Reading an antibody interface on a Shewanella HPt domain

The surface this antibody covers is mostly helical, with a nonpolar patch, a stretch of small and polar residues, and scattered charges. It belongs to an HPt domain-containing protein from an unclassified Shewanella. The structures and outcomes here are a model's predictions, plausible but never measured.

Target: MINITALSDMFDGDTECVKELLGLYLECNADAATTIEAHYSTQDTEALFHVFHTLSGSLSNLCEEDAVPLIREAEGISKKGEMPSRQQIDVIQQHLSKIAEQVSLSV

Starting antibody Fv: VH: QVQLVETGGGLVQPGGSLRLSCEASEISIDTGIYTWVRQAPGKGLEWVSLIFLRSKIYLSDSLKGRFTVSRDNSKNTMNLEMNSLRAGDTAVYYCARTDKEYLNALAVWGQGTTVTVSS VL: AIQLTQSPSSLSASVGDRVTITCQATHDIRYLLNWYQQKPGKAPKLLIYDSDYLQTGVPSRFSGSGFGTTFTFTISSLQPEDIATYFCHQMRAPLTIFGPGTKVEIK

In silico complex, binder last:
């Protein structure tokens, strides 16, 4: 989950800056769970690596600490040219769904 | 290609003023994060200011009161007004920005403009 | 506030040598550390972002690693065109800071 309090504190409580950053996340990552599923289905480990890499960076910007470690683990596996497990993908997608809901309610 | 071009550098006397401009091309000044970074001769990189997306401008505490930063969306520029200049402000001034989406690294740099404060 | 240190402050090495530079942060910054190359008389150039991700167009002899407070930058086989000063950099807006730099020269 995104740490909205920590994010707000970084901007001295400026809610406009926080909303702009959350809006940018939705613009860039709204389809991430669908994109992961597509690349998993085609076993495209290079494409999986790039999606996970972008997500870990984006979520780290938002002070997210729950999903980021899981995403970086799957990223490391994909970087080696190996497939993450179905379980790893499912857990990541569950986190992304909750994060997307959180961001939508916060903008 | 995304490009940044700094202008307005020159020789100025102590106590003088100078206005620098950073013009962005092929990308809007209100996307990503734009920064001014300076480098004194033979020294490291020193952050001066940044513009966060569309909302807020941040300036280094040591430069408040002497420098101001503004954005002109009609000219697609970020500007640095420098007043009460001192010898210690002598530096190359760089404009730099993040990517549109990844905001934690300065991916694009201008070539810099030189400010010399000398009697 | 976060401070960055680099070691060594300068080094000389032969063409083909492995070069290693260390950056230390005073606070845990997770993966949020970048490396820039600045050749004499030129603007800085981003080489590595988010600790270990290579920027597009950067030769594979450059690499980074680290998490938390200690980060390493490596040139696997030093080339003549790698004469430069290398800076580490932490950025998570509105906070940004550069390390003092490491000058790399050819023997």
């Amino acid at each position: 989950m995104i740490n909205i309090t920590a994010l707000s504190d970084m901007f001295d409580g400026d809610t406009e800056c926080v909303k702009e950053l959350l809006g940018l996340y939705l613009e860039c990552n709204a389809d991430a769970a669908t994109t992961i599923e597509a690349h998993y289905s085609t076993q495209d480990t290079e494409a999986l690596f790039h999606v996970f890499h972008t997500l870990s960076g984006s979520l780290s910007n938002l002070c997210e600490e729950d999903a980021v470690p899981l995403i970086r683990e799957a990223e490391g596996i994909s970087k080696k040219g190996e497939m993450p497990s179905r379980q790893q993908i499912d857990v990541i997608q569950q986190h992304l769904s909750k994060i997307a809901e959180q961001v939508s309610l916060s903008v | 290609q995304v490009q940044l071009v700094e202008t307005g550098g020159g020789l100025v006397q102590p106590g003088g003023s100078l206005r620098l401009s950073c013009e962005a091309s092929e990308i809007s000044i209100d996307t990503g994060i734009y920064t001014w970074v300076r480098q004194a001769p033979g020294k490291g990189l020193e952050w001066v200011s940044l513009i966060f997306l569309r909302s807020k401008i941040y300036l280094s505490d040591s430069l408040k009161g002497r420098f101001t930063v503004s954005r002109d969306n009609s000219k697609n520029t970020m500007n640095l007004e420098m007043n009460s200049l001192r010898a210690g402000d002598t530096a190359v001034y760089y404009c730099a920005r993040t990517d549109k989406e990844y905001l934690n690294a300065l991916a694009v740099w201008g070539q810099g403009t030189t400010v010399t404060v000398s009697s | 506030a976060i401070q960055l240190t680099q070691s060594p402050s300068s080094l000389s090495a032969s063409v083909g040598d492995r070069v290693t530079i260390t950056c230390q942060a005073t606070h845990d910054i997770r993966y949020l550390l970048n490396w820039y190359q600045q050749k004499p008389g030129k603007a800085p150039k981003l080489l590595i972002y988010d600790s270990d991700y290579l920027q597009t167009g950067v030769p594979s002899r450059f690499s980074g690693s680290g998490f938390g407070t200690t980060f390493t930058f490596t040139i696997s086989s030093l080339q003549p065109e790698d004469i430069a000063t290398y800076f580490c950099h932490q950025m998570r807006a509105p906070l940004t800071i550069f390390g003092p730099g490491t000058k790399v020269e050819i023997k």

Numbering is sequential along each chain. H: and L: mark the binder's heavy and light chains, and unprefixed residues are the target's. Each mutant is built on and compared with the reference, the best design so far.

After H:L53I and H:L103S, how well does the antibody bind? H:Leu53 rests on Glu20, and H:Leu103 on Leu24.

Result: Probably less well, by prediction. H:Ile53 reaches Leu24, but H:Ser103 has no steady contact and H:Arg54 loses its backbone hydrogen bond to Glu20. Serine may be too small and polar to cover Leu24, though either mutation could be responsible.

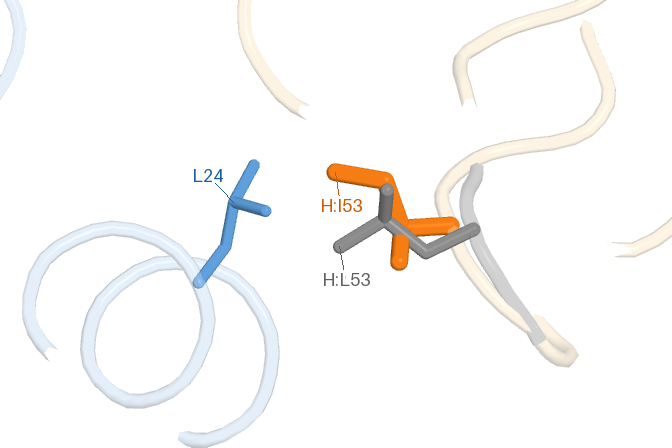
H:L53I near Leu24, with the old binder laid onto the new pose, the old side chain gray, the new one orange and target residues blue. In every panel, a dashed line is a polar contact in that particular model; the text counts only contacts that most of the models share.

Is L:A93V a gain-of-affinity mutation? L:Ala93 only grazes Met10 and Phe11.

Result: No, predicted affinity is about unchanged. Valine merely brushes Met10, apparently adding little useful packing.

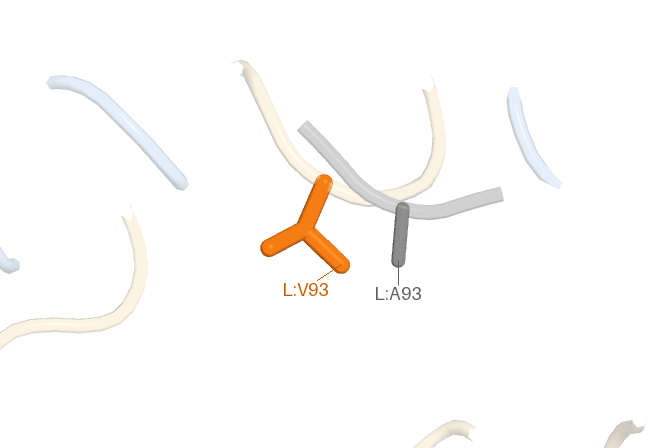
L:A93V, with no target residue close enough to draw.

Does the H:F52Q mutant improve binding? H:Phe52 lies against Phe11, Cys17 and Leu21.

Result: No, a large regression is predicted. The model cannot place the antibody with confidence. A polar amide is probably a poor substitute for an aromatic ring on this nonpolar patch.

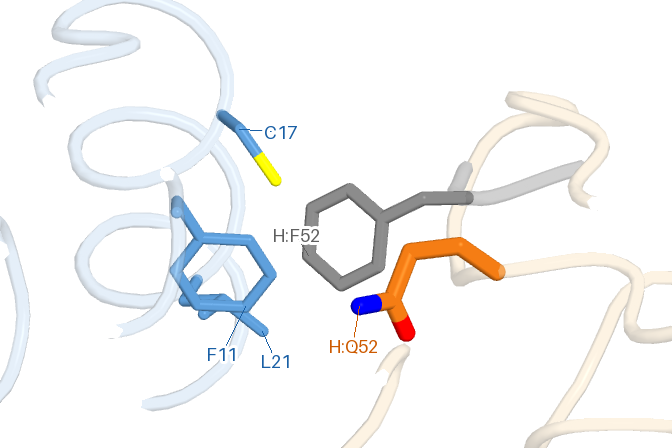
H:F52Q with Phe11, Cys17 and Leu21.

How well does the antibody bind after L:Y53R? L:Tyr53 packs against Phe49, His53 and Glu75, and hydrogen-bonds to Glu75.

Result: Better, the model predicts, and this mutant becomes the reference. Arginine forms a salt bridge with Glu75, which seems to outweigh the lost ring packing and the like charge of nearby Arg72.

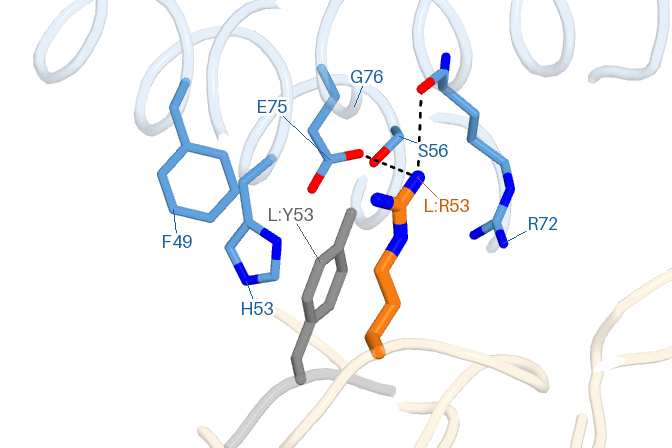
L:Y53R with Phe49, His53, Arg72 and Glu75.

Do H:Y102F and L:L32Y together raise affinity? H:Tyr102 sits on Gly57, while L:Leu32 has no steady partner.

Result: Yes, predicted affinity improves, and both are carried forward. H:Phe102 stays on Gly57, whose lack of a side chain leaves room for a ring, and L:Tyr32 skims Ser60 and Cys63 to Glu65. L:Tyr31 gains a hydrogen bond to the Glu64 backbone and L:Asp50 one to Ser60, although L:Tyr49 leaves His53. The benefit may be indirect and cannot be assigned to either mutation.

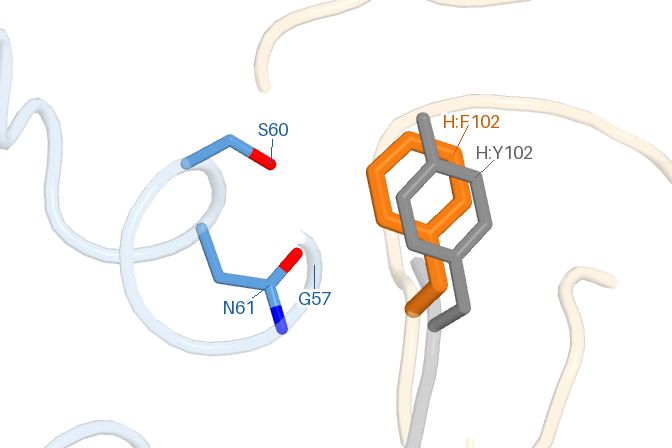
H:Y102F with Gly57, Ser60 and Asn61.

Is the mutant with H:F52W, L:Y32I and L:R92Y an improvement? H:Phe52 covers the nonpolar patch, L:Tyr32 skims the Ser60 region, and L:Arg92 touches Met10 and Cys63.

Result: No, modelled binding is far worse. Tryptophan keeps the patch contacts, but L:Ile32 just grazes Ser60, L:Tyr92 misses Cys63, and the hydrogen bonds from L:Tyr31 and L:Asp50 disappear. Those light-chain losses may matter as much as the bulkier ring.

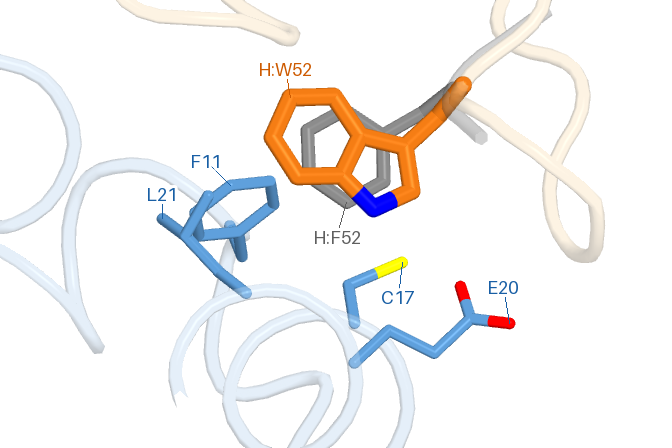
H:F52W with Phe11, Cys17, Glu20 and Leu21.

After L:P94V, how does binding compare? L:Pro94 rests on Met10 and Phe11.

Result: It is predicted to be about the same. Valine keeps both partners, suggesting that either compact nonpolar residue serves.

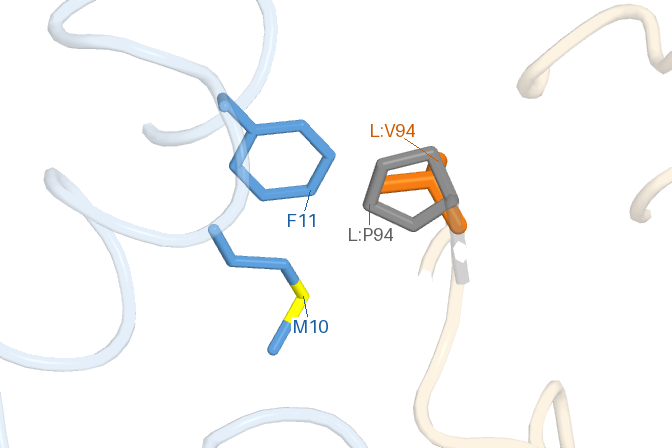
L:P94V with Met10 and Phe11.

Do H:Y58I, L:D50E and L:R92E bring a gain in affinity? H:Tyr58 brushes Phe11 and Cys17, L:Asp50 bonds to Ser60 and pairs with Arg72, and L:Arg92 touches Met10 and Cys63.

Result: No, computed affinity falls sharply. H:Ile58 has no steady contact, and L:Glu92 keeps only Met10. L:Glu50 loses both the hydrogen bond and the salt bridge despite retaining the charge, so length may matter there, though it is not tested alone.

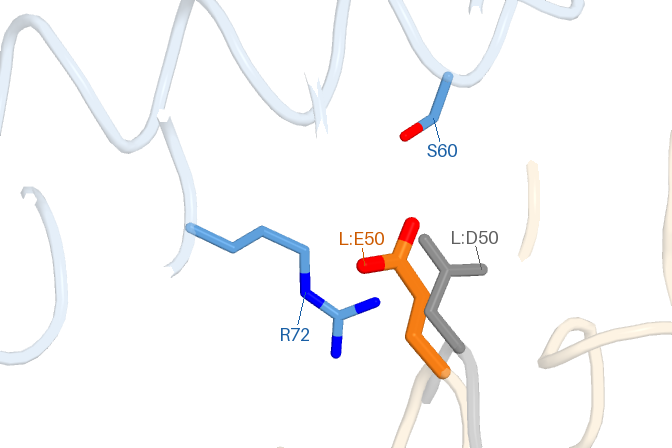
L:D50E with Ser60 and Arg72.

Does the mutant with H:R54D and H:S55G bind better? Both original residues hydrogen-bond to Glu20 through their backbones, and H:Ser55 also uses its side chain.

Result: No, the prediction is far worse, with no reliable binding pose. Aspartate may be repelled by Asp14, Glu16 and Glu20, while glycine removes a hydroxyl and could loosen the loop.

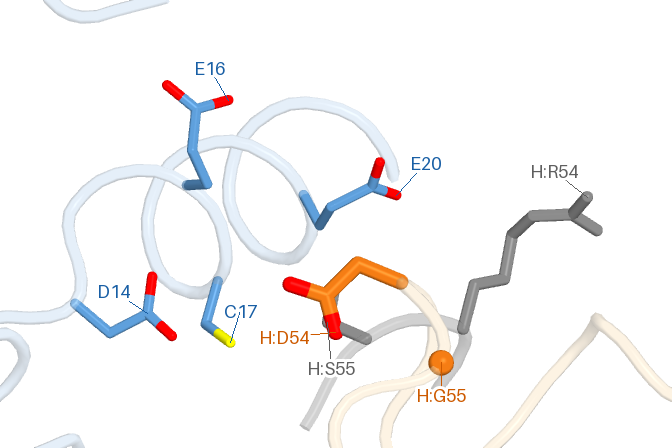
H:R54D and H:S55G with Asp14, Glu16, Cys17 and Glu20.

How well does it bind after H:L53M, H:F102M and H:L103F? H:Leu53 touches Glu20, H:Phe102 covers Gly57, and H:Leu103 meets Leu24 and Asn61.

Result: Much less well, according to the model. The old partners remain, H:Met53 adds Leu24 and H:Phe103 adds Leu21, yet hydrogen bonds to Glu20, Ser60 and Glu64 are lost elsewhere. The reshaped side chains may disturb the surrounding fit.

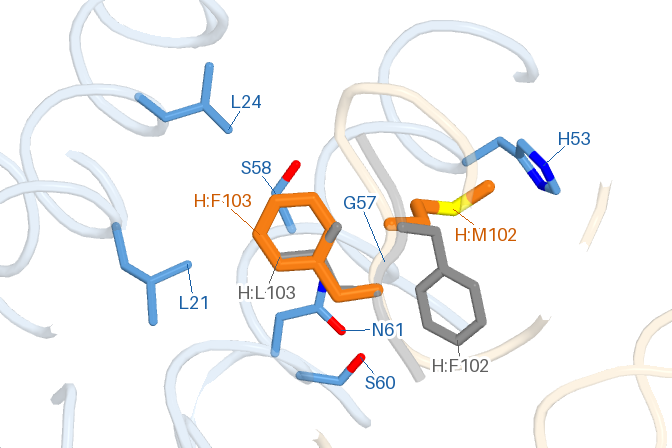
H:L103F and H:F102M with Leu21, Leu24, Gly57 and Asn61.

Is combining L:Y31I, L:Y32M and L:R53G a gain? L:Tyr31 bonds to the Glu64 backbone, L:Tyr32 skims the Ser60 region, and L:Arg53 pairs with Glu75.

Result: No, predicted affinity drops steeply. The pose shifts, with L:Ile31 on Ser56 and Arg72, L:Met32 grazing Ser60 and Asn61, and the L:Gly53 backbone bonding to His53. Losing the Glu75 salt bridge and the heavy chain's backbone bonds to Asn61 probably contributes.

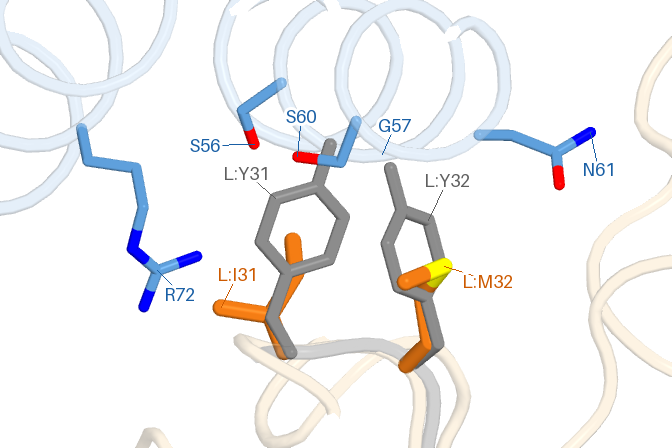
L:Y31I and L:Y32M with Ser56, Ser60, Asn61 and Arg72, the old binder laid onto the new pose.

Do H:F52M and L:P94V improve binding? H:Phe52 spans Phe11, Cys17 and Leu21, and L:Pro94 touches Met10 and Phe11.

Result: No, a regression is predicted. H:Met52 misses Cys17, and L:Val94 keeps only Phe11. Since L:P94V alone is neutral, methionine is the likelier cause, perhaps covering the patch less fully than a ring.

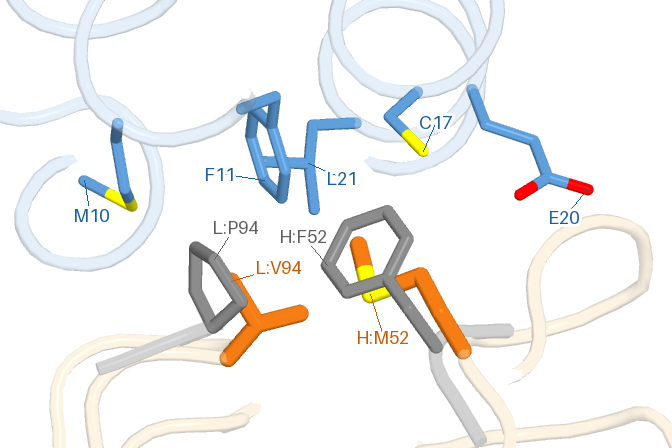
H:F52M and L:P94V with Met10, Phe11, Cys17 and Leu21.

After H:F52Y, L:D50S and L:R92S, how well does it bind? H:Phe52 covers the patch, L:Asp50 engages Ser60 and Arg72, and L:Arg92 reaches Met10 and Cys63.

Result: Far less well, by prediction. Tyrosine keeps the patch contacts, but L:Ser50 offers only a backbone hydrogen bond to Arg72 and L:Ser92 scarcely reaches Met10. The lost salt bridge and packing could explain this, though the tyrosine hydroxyl may also cost something.

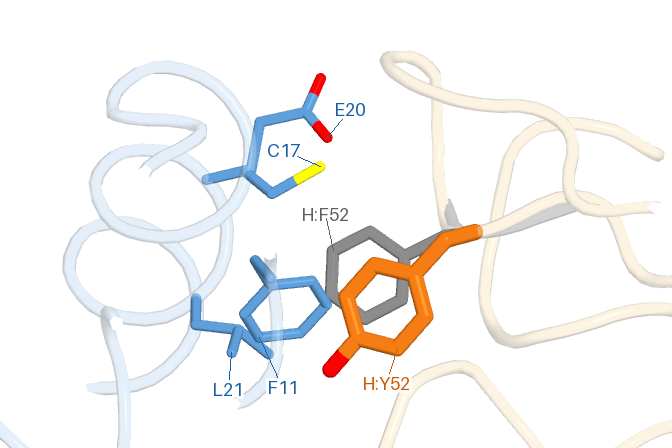
H:F52Y with Phe11, Cys17, Glu20 and Leu21.

Do H:Y58F, H:E101H and H:N104F raise affinity? H:Tyr58 brushes Phe11 and Cys17, H:Glu101 touches Cys28 and bonds through its backbone to Asn61, and H:Asn104 bonds to the Ser60 backbone.

Result: Yes, predicted affinity improves, and all three enter the reference. H:Phe58 settles on Cys17, and H:Phe104 on Met10 and Asn61. H:His101 keeps the old contacts, adding Thr54 and a backbone-to-backbone hydrogen bond with Ser58. Broader packing probably helps, but no mutation can be singled out.

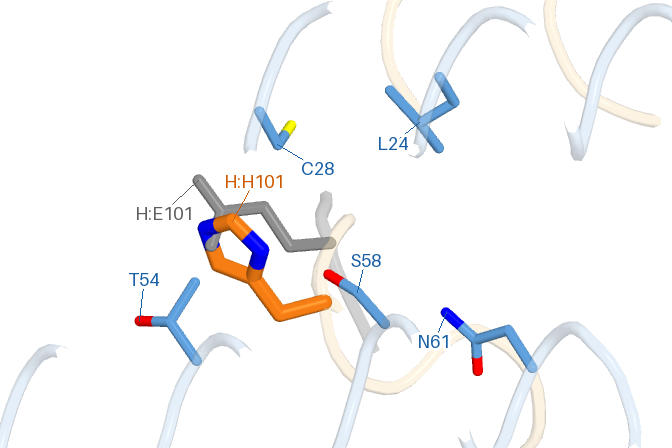
H:E101H with Cys28, Thr54, Ser58 and Asn61.

Does the mutant with L:Y31R and L:A93Y represent an improvement? L:Tyr31 now bonds to Ser60 and lies against Glu65, and L:Ala93 touches Phe11.

Result: No, modelled binding is neither better nor worse. L:Arg31 forms a salt bridge with Glu65 and L:Tyr93 packs against Met10, apparently trading old contacts for comparable ones.

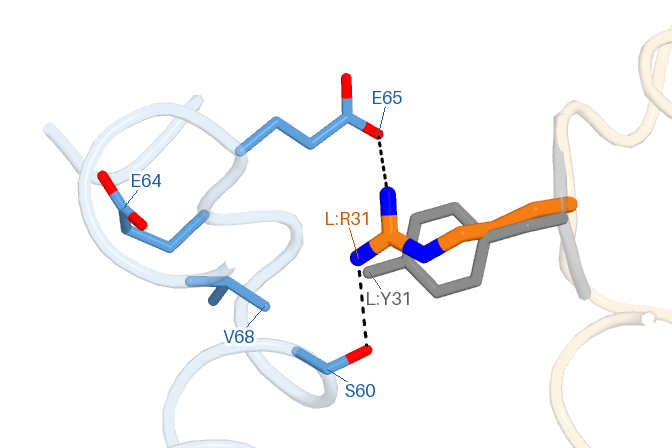
L:Y31R with Ser60, Glu64, Glu65 and Val68.

How does it bind after L:R30L and L:R53Q? L:Arg30 pairs with Glu65, while L:Arg53 pairs with Glu75, packs against Arg72 and hydrogen-bonds to His53 and Ser56.

Result: Much less well, the model predicts. L:Leu30 hardly meets Glu65, and L:Gln53 retains only the Arg72 packing. Neutralizing both arginines removes their salt bridges, the likely cost.

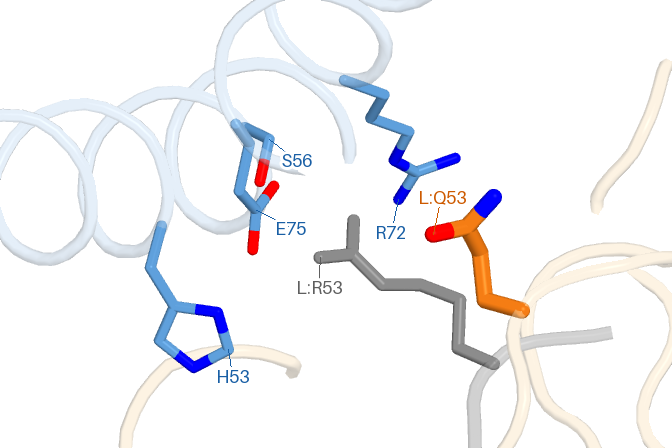
L:R53Q with His53, Ser56, Arg72 and Glu75.

Are H:F52I and L:Y31R a gain-of-affinity pair? H:Phe52 covers Phe11, Cys17 and Leu21, and L:Tyr31 meets Ser60 and Glu65.

Result: No, computed affinity is far lower. H:Ile52 misses Leu21, and L:Arg31 keeps the Ser60 bond but sits near the like charge of Arg72. L:Y31R appeared earlier in a neutral mutant, which casts suspicion on isoleucine without proving it responsible.

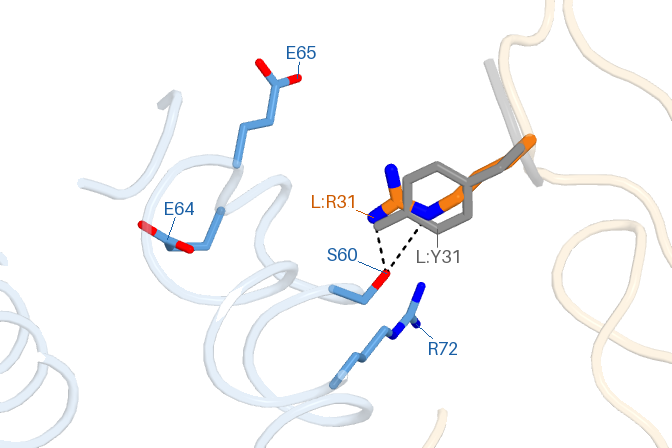
L:Y31R with Ser60, Glu65 and Arg72.

Does the mutant with H:L53R and H:F58Y improve binding? H:Leu53 rests on Glu20 and Leu24, and H:Phe58 on Cys17.

Result: No, a large regression is predicted. H:Arg53 keeps Leu24 and pairs with Glu27, and H:Tyr58 bonds to Asp14. However, H:Phe102 leaves His53 and Gly57, and H:His101 loses its Asn61 bond, so the new polar contacts may come at the expense of the central fit.

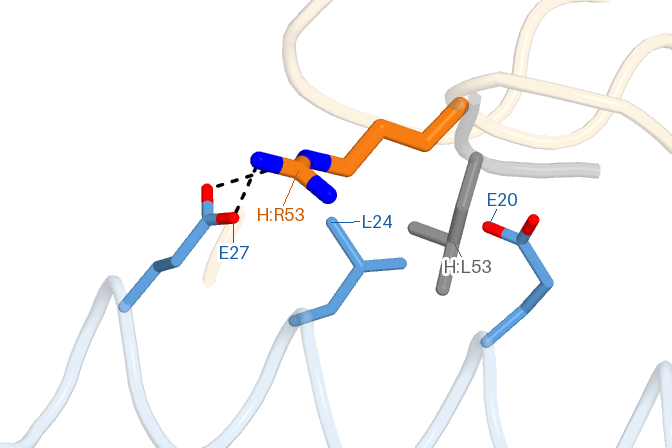
H:L53R with Glu20, Leu24 and Glu27, the old binder laid onto the new pose.

The best design carries H:Y58F, H:E101H, H:Y102F, H:N104F, L:L32Y and L:Y53R. It has a confidently modelled interface and is predicted to bind far better than the start.

Final design: VH: QVQLVETGGGLVQPGGSLRLSCEASEISIDTGIYTWVRQAPGKGLEWVSLIFLRSKIFLSDSLKGRFTVSRDNSKNTMNLEMNSLRAGDTAVYYCARTDKHFLFALAVWGQGTTVTVSS VL: AIQLTQSPSSLSASVGDRVTITCQATHDIRYYLNWYQQKPGKAPKLLIYDSDRLQTGVPSRFSGSGFGTTFTFTISSLQPEDIATYFCHQMRAPLTIFGPGTKVEIK

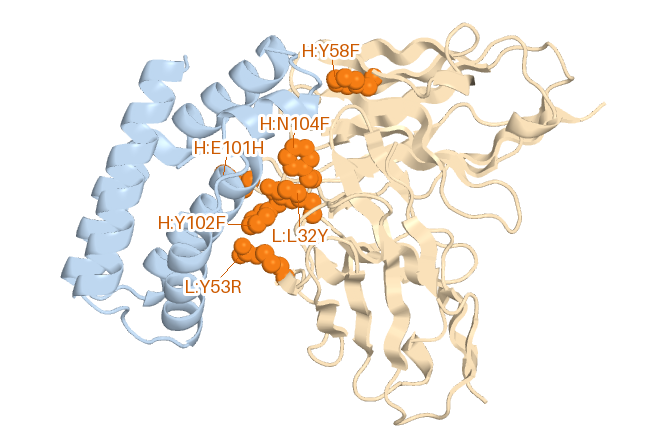
The whole final complex, with the target pale blue, the binder pale orange and side chains that differ from the start as orange spheres.

What does this target want from a binder? The predictions favor phenylalanine at H:52 on Phe11, Cys17 and Leu21, and leucines at H:53 and H:103 against Leu24. They favor rings at H:58 by Cys17, H:101 by Cys28 and Thr54, H:102 over Gly57 and H:104 by Met10, although these arrive in combinations. Backbone hydrogen bonds to Glu20, Ser58 and Asn61 accompany this packing. On the light chain, the predictions favor arginine at L:53 for Glu75 and at L:30 for Glu65, with aspartate near Arg72, while L:93 and L:94 tolerate some change.

They argue against replacing H:Phe52, stripping the light-chain arginines of their positive charge, or making the loop beside Glu20 acidic and flexible. An added salt bridge is no assurance of a better prediction when established contacts are lost with it.